Engineer: The target is the Streptomyces enamine deaminase RidA: MERTAVNPVTWSVEMGFNQGEVVSGHTRTLYISGQTAMNADGKPQHDGDMPAQLALSVGNLEAVLGEAGMSLAHLVRLNVYTTDVDLVFQHYGVLAARLGAAGVAPTTTMLGVTRLAIPGQMVELEGTAVA

The starting minibinder is: SEIEEKRIKFLREQIRLYEKDIKKIEEKGIEGVDIRMFIMRYSIVKEQVLVLEESLKESDSEELKRIYKQYKEIAERMKKILKKLEKREEEEKQ

Predicted structure:
Amino acid sequence: MERTAVNPVTWSVEMGFNQGEVVSGHTRTLYISGQTAMNADGKPQHDGDMPAQLALSVGNLEAVLGEAGMSLAHLVRLNVYTTDVDLVFQHYGVLAARLGAAGVAPTTTMLGVTRLAIPGQMVELEGTAVA
Amino acid sequence: SEIEEKRIKFLREQIRLYEKDIKKIEEKGIEGVDIRMFIMRYSIVKEQVLVLEESLKESDSEELKRIYKQYKEIAERMKKILKKLEKREEEEKQ
């Protein structure tokens, strides 16, 4: 498997994402449902606490990857949905540093939304991974 | 390891880009610098310092030590710039 970053501009690399990415020679694709700050019993955690919700959401994303025999290093696409974009900006390092520790810069879209499906959740992560 | 090599390559490139942009702001000033985007960048650098501190509790890697020191310097320079940006925003609201 080869992954080639496509960056006609480089401003996004500072923020931990590539403008595009070509993936070739992979044999498995993992589509990951949106991850929020839910515990193992399906109870929402950290109401009102954006950095804690980001940390647990990344942890839940990693748990799904791990069950598939993958890690953040296999992540090629990331969508970030939030009810408060400015608050995510203030704490974005929680997500970006985990990606940086894995040495990956998945293509990323961040959007503000009116609400997430689970009450009290302010951020949701949707990923796609390849191996 | 292959994962550690990818991490180091990523962090070196990120450092290079941050140093270039920070130097430009230090030389030319903060006019045209968007505070929200700068806060996002600063958040990344601050958290990277913390993650590297944890990594260095379990590793003697000279490369990670050097990267850690570079991120700390970047963080201090960005903190100074952020203070100027915050002052600008407050004065413009007055």

All structures and binding outcomes here are predictions, with no measurements behind them.

In the binder's second helix, M37 rests on target M15 and F89, while R41 touches M15 and forms a salt bridge with target E14. Does M37F+R41K give better affinity than the starting sequence?

Analyst: Yes, better predicted affinity, so this becomes the parent sequence. Both residues keep their partners, and binder Q14 gains a hydrogen bond to the target V13 backbone. An aromatic ring may suit the hydrophobic patch, though either replacement could be responsible.

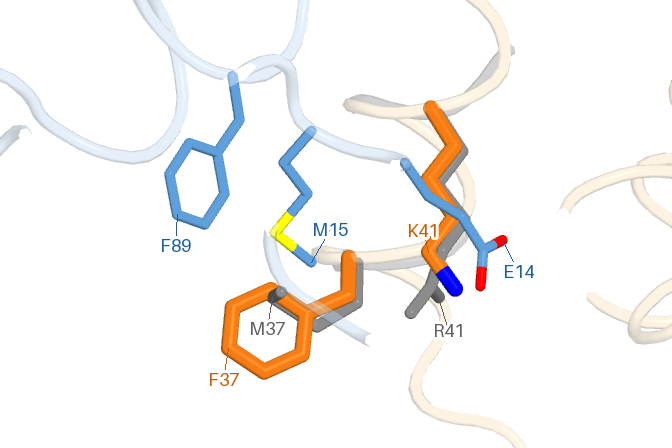
M37F+R41K beside target E14, M15 and F89, with old side chains gray, new ones orange and target residues blue. In every panel, a dashed line is a polar contact in that particular model; the discussion ignores those that don't recur across predictions.

Engineer: In the first helix, K6 grazes target G103 and R7 lies against A101. Is K6I+R7Y an upgrade or a downgrade?

Analyst: A large predicted downgrade. Y7 adds target G100, but binder F10 loses target G103 and A105, and Q14 loses its hydrogen bond to target E14. The new ring may unsettle its neighbors.

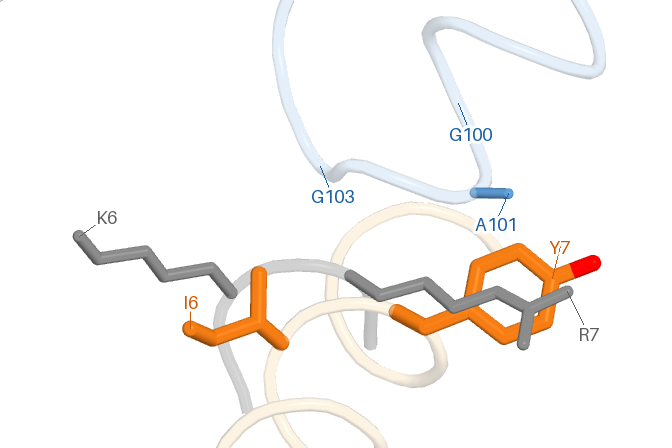
K6I+R7Y near target G100, A101 and G103.

Engineer: Binder F10 covers target G100, G103 and A105, while Q48 brushes A97 and G100. Is F10L+Q48L expected to increase affinity?

Analyst: No, a decrease is expected. L10 meets target G103 and V104, and L48 meets A97. Target E14 loses its hydrogen bond from Q14 and packing from K41, which may outweigh those contacts.

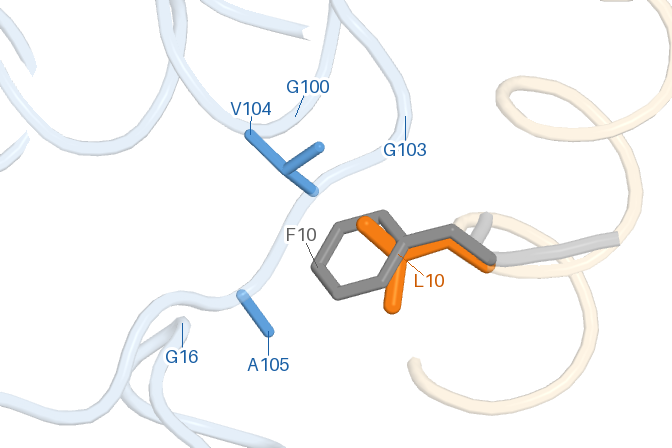
F10L beside target G100, G103, V104 and A105.

Engineer: R7 touches target A101, and K41 pairs with target E14. What is your estimate for R7F+K41H?

Analyst: Binding weakens greatly, by this estimate. F7 adds target G100, but F10 again loses contacts. H41 still touches target E14 and M15 without the salt bridge, probably because histidine is shorter and mostly uncharged.

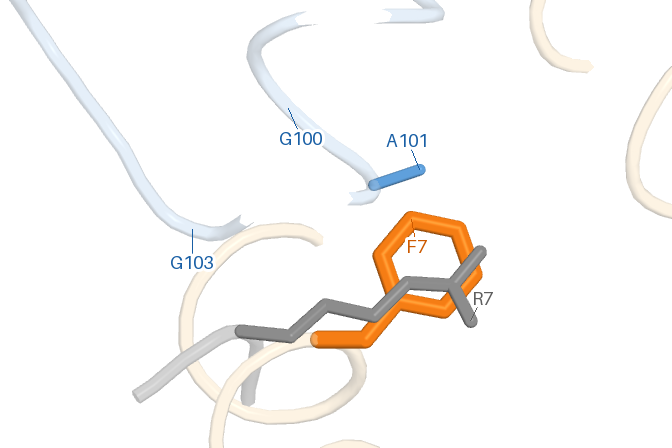
R7F near target G100, A101 and G103.

Engineer: In the second helix, I39 touches target Q90, and I44 nestles among target M15, Y92, G93 and A96. Does I39V+I44L improve affinity?

Analyst: No, predicted affinity is much poorer. V39 keeps its partner, but L44 loses Y92 and G93. Isoleucine's branching may fit this site better.

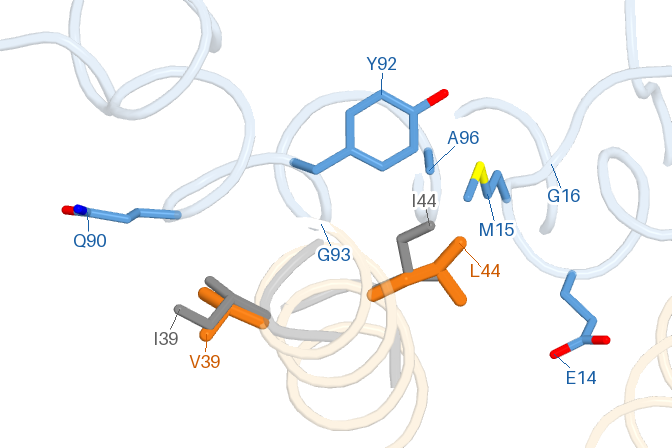
I39V+I44L among target M15, Q90, Y92, G93 and A96.

Engineer: R7 rests on target A101, and V51 skims A97 and A101. Is R7L+V51I an upgrade or a downgrade?

Analyst: A large downgrade, as modelled. L7 keeps A101 and I51 settles against A97, while Q14 loses its bond to target E14. Three hydrophobic replacements at position 7 have now fared badly, suggesting a polar preference, although none comes alone.

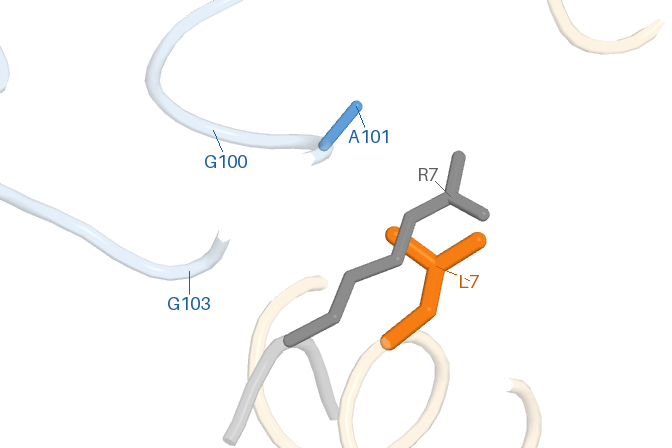
R7L beside target G100, A101 and G103.

Engineer: In the first helix, L11 grazes target G100, and L17 spans target T10, V13 and E14. Should L11S+L17N increase affinity?

Analyst: No, a large decrease is expected. S11 has no stable contact, N17 keeps only E14, and binder Q14 loses both hydrogen bonds to the target backbone. These polar side chains probably cannot replace leucine's packing.

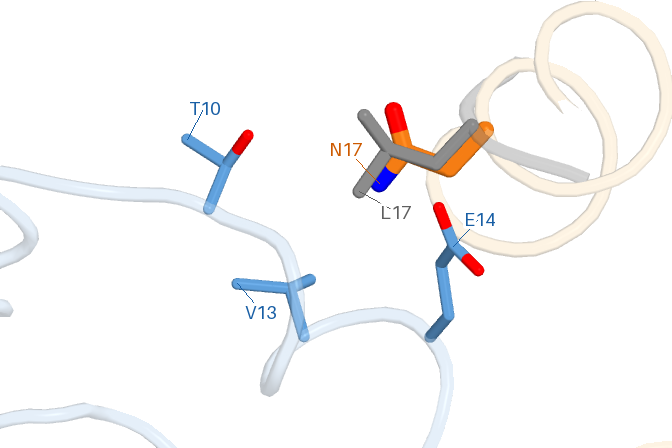
L17N against target T10, V13 and E14.

Engineer: F37 contacts target M15 and F89, and I44 contacts M15, Y92, G93 and A96. Does F37Y+I44L strengthen, weaken or preserve binding?

Analyst: Weakens it, by this estimate. The binder shifts, leaving Y37 on target M15 alone and L44 on M15, F89 and Y92. This hydrophobic cluster seems sensitive to shape.

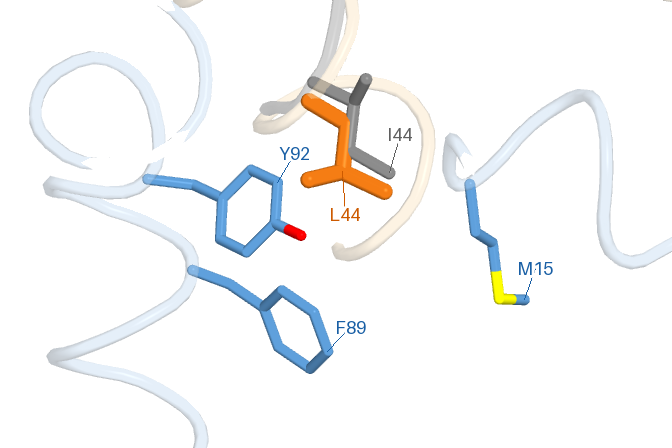
I44L near target M15, F89 and Y92, with the old binder laid onto the new pose.

Engineer: F10 covers target G100, G103 and A105, and Y18 hydrogen-bonds to the target E14 backbone. Does F10V+Y18W give better affinity?

Analyst: No, much poorer predicted affinity. V10 makes no lasting contact, W18 touches E14 without the hydrogen bond, and binder Q14 loses both of its own. Valine is probably too short, and tryptophan lacks tyrosine's hydroxyl.

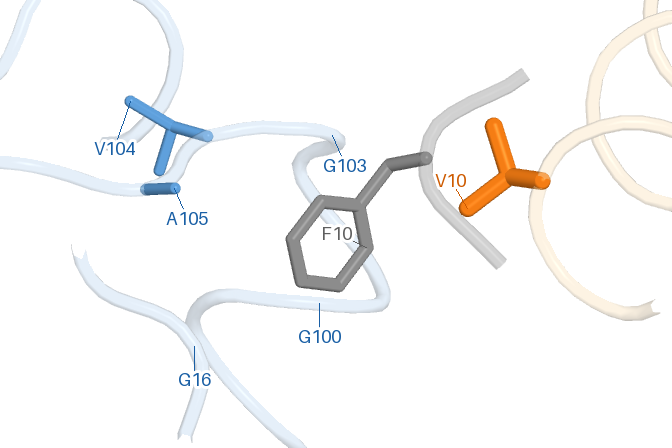
F10V near target G100, G103, V104 and A105.

Engineer: I44 sits among target M15, Y92, G93 and A96, and E47 lies on G93 and V94. Is I44M+E47F an upgrade or a downgrade?

Analyst: A large predicted downgrade. F47 keeps both partners, M44 loses G93, and binder Q14 loses its bond to target E14. The modest contact changes do not fully explain the drop.

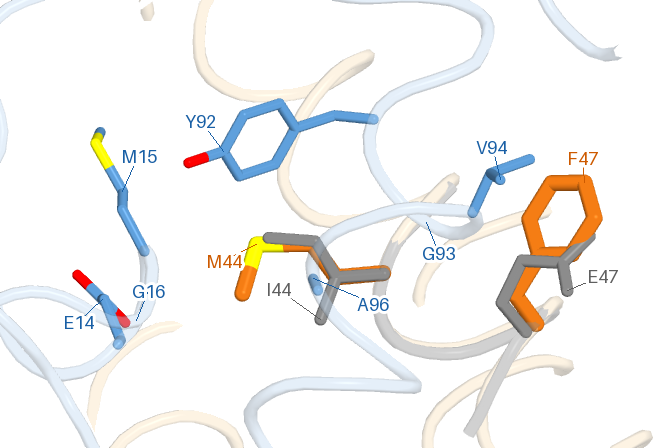
I44M+E47F among target M15, Y92, G93, V94 and A96.

Engineer: R7 touches target A101, L11 grazes G100, and Q48 brushes A97 and G100. Is R7Q+L11Y+Q48T expected to increase affinity?

Analyst: Yes, an increase is expected, and this becomes the parent sequence. Q7 hydrogen-bonds to the target A101 backbone, Y11 lies against G100, and T48 only skims A97. Glycine leaves room for a ring, which may help, but the three contributions cannot be separated.

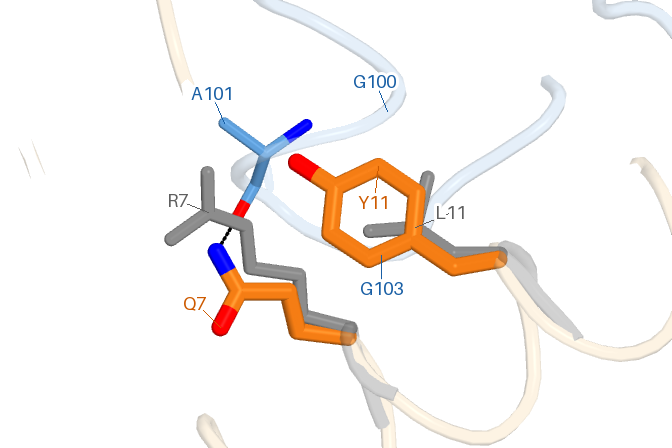
R7Q+L11Y beside target G100, A101 and G103.

Engineer: S43 hydrogen-bonds to the backbone of target Q90, Y92 and G93, while I44 touches M15, Y92 and A96. What is your estimate for S43W+I44Y?

Analyst: Much weaker binding is predicted. W43 has no stable contact, Y44 keeps only A96, and binder F37, I39 and M40 each lose a partner. The bulky rings probably push the second helix away.

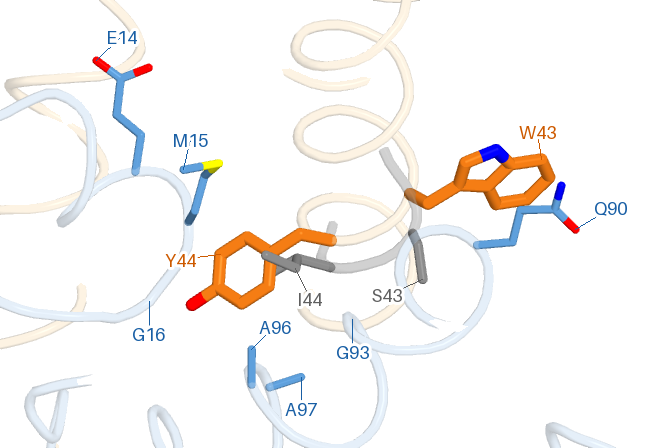
S43W+I44Y near target M15, Q90, G93 and A96.

Engineer: S43 makes those same bonds, and F37 rests on target M15 and F89. Does F37I+S43G improve on the parent sequence?

Analyst: No, predicted affinity is poorer. I37 keeps both partners, but G43 merely grazes target G93. Losing serine's hydroxyl and its hydrogen bonds is a plausible cause.

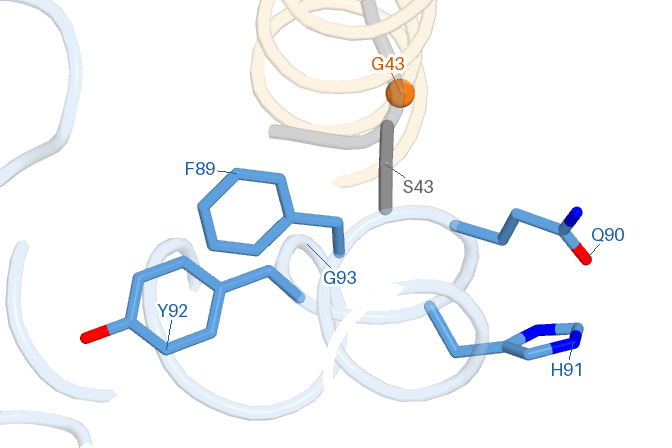
S43G beside target Q90, Y92 and G93.

Engineer: F10 now covers target G100, G103 and V104, and D21 sits against the like-charged target E14. Is F10I+D21N an upgrade or a downgrade?

Analyst: Neither; a predicted sideways move, so the parent sequence stays. I10 loses G100, while N21 hydrogen-bonds to E14. Relief of repulsion may offset the lost packing.

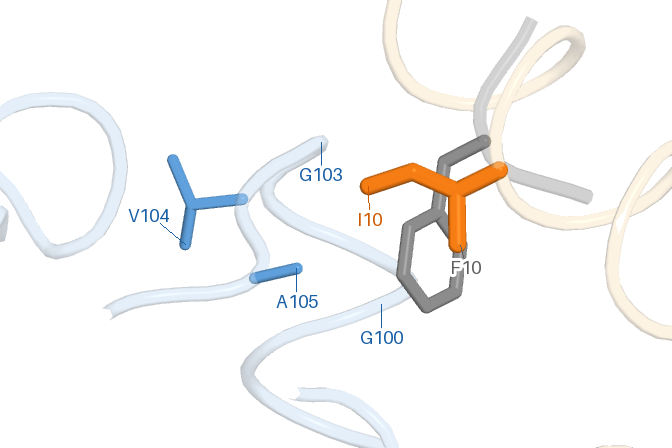
F10I near target G100, G103 and V104.

Engineer: Binder K6 and E13 lightly brush target G103 and V13, respectively. Should K6G+E13L increase affinity?

Analyst: No, essentially no change is expected, and neither replacement is kept. G6 still grazes G103, L13 rests on V13, and binder F10 loses target V104. Both replaced positions appear peripheral.

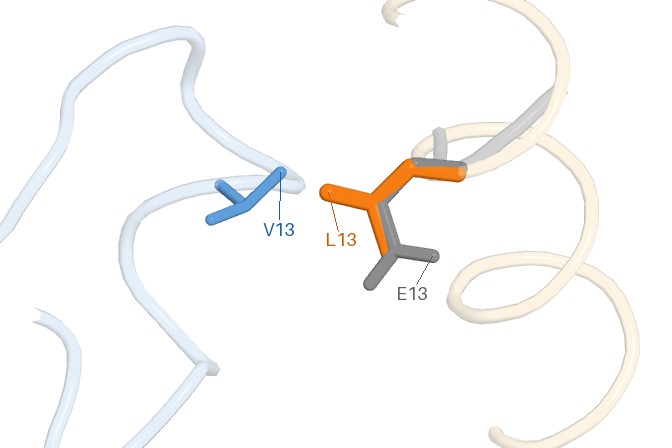
E13L beside target V13.

Engineer: Q7 hydrogen-bonds to target A101, and F10 covers G100, G103 and V104. Does Q7R+F10L strengthen, weaken or preserve binding?

Analyst: Strengthens it, by this estimate, giving a new parent sequence. R7 touches A101 without the bond, L10 keeps all three partners, and binder I3 gains target A73 and A102. F10L fares worse alongside Q48L in the earlier design, so its value probably depends on its surroundings, which now include Y11.

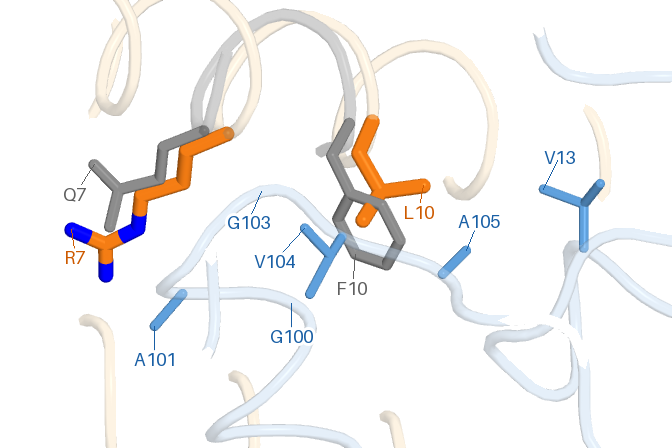
Q7R+F10L beside target G100, A101, G103 and V104.

Engineer: L10 contacts target G100, G103 and V104, F37 contacts M15 and F89, and T48 skims A97. Does L10R+F37M+T48Q give better affinity?

Analyst: No, much poorer predicted affinity. R10 hydrogen-bonds to the target G103 backbone and trades G100 for A105, while M37 and Q48 keep the same partners. Partly burying a charge may be costly, though the two reversions could also matter.

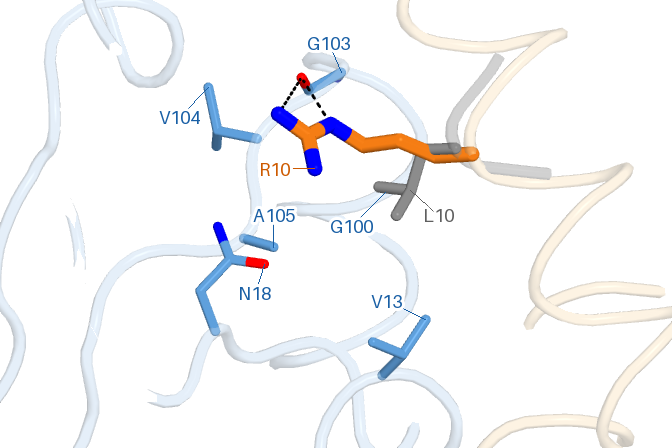
L10R near target G100, G103, V104 and A105.

Engineer: Which design is best overall?

Analyst: The one carrying F10L+L11Y+M37F+R41K+Q48T, predicted to bind far better than the start: SEIEEKRIKLYREQIRLYEKDIKKIEEKGIEGVDIRFFIMKYSIVKETVLVLEESLKESDSEELKRIYKQYKEIAERMKKILKKLEKREEEEKQ

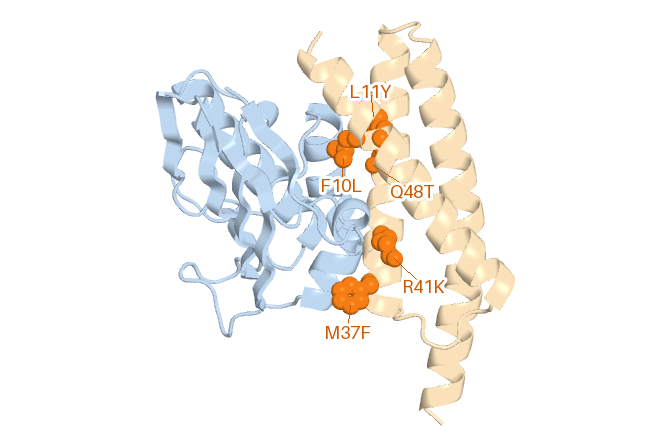
The final complex, with the target pale blue, the binder pale orange and side chains that differ from the start as orange spheres.

Engineer: What does this target want from a binder?

Analyst: The replacements come in groups, so individual preferences are inferences. On the first helix, the predictions favor arginine or glutamine at 7, leucine or phenylalanine at 10, and tyrosine at 11, facing target G100 to V104. They also favor hydrophobic L17 and hydrogen-bonding Q14 and Y18 against target V13 and E14.

On the second helix, they favor hydrophobic F37, M40 and I44 around target M15, F89 and Y92, a positive charge at 41 for target E14, and a small serine at 43 to bond with the target backbone. They disfavor hydrophobic residues at 7, valine or arginine at 10, a polar residue at 17, tryptophan or glycine at 43, and even conservative replacements of I44.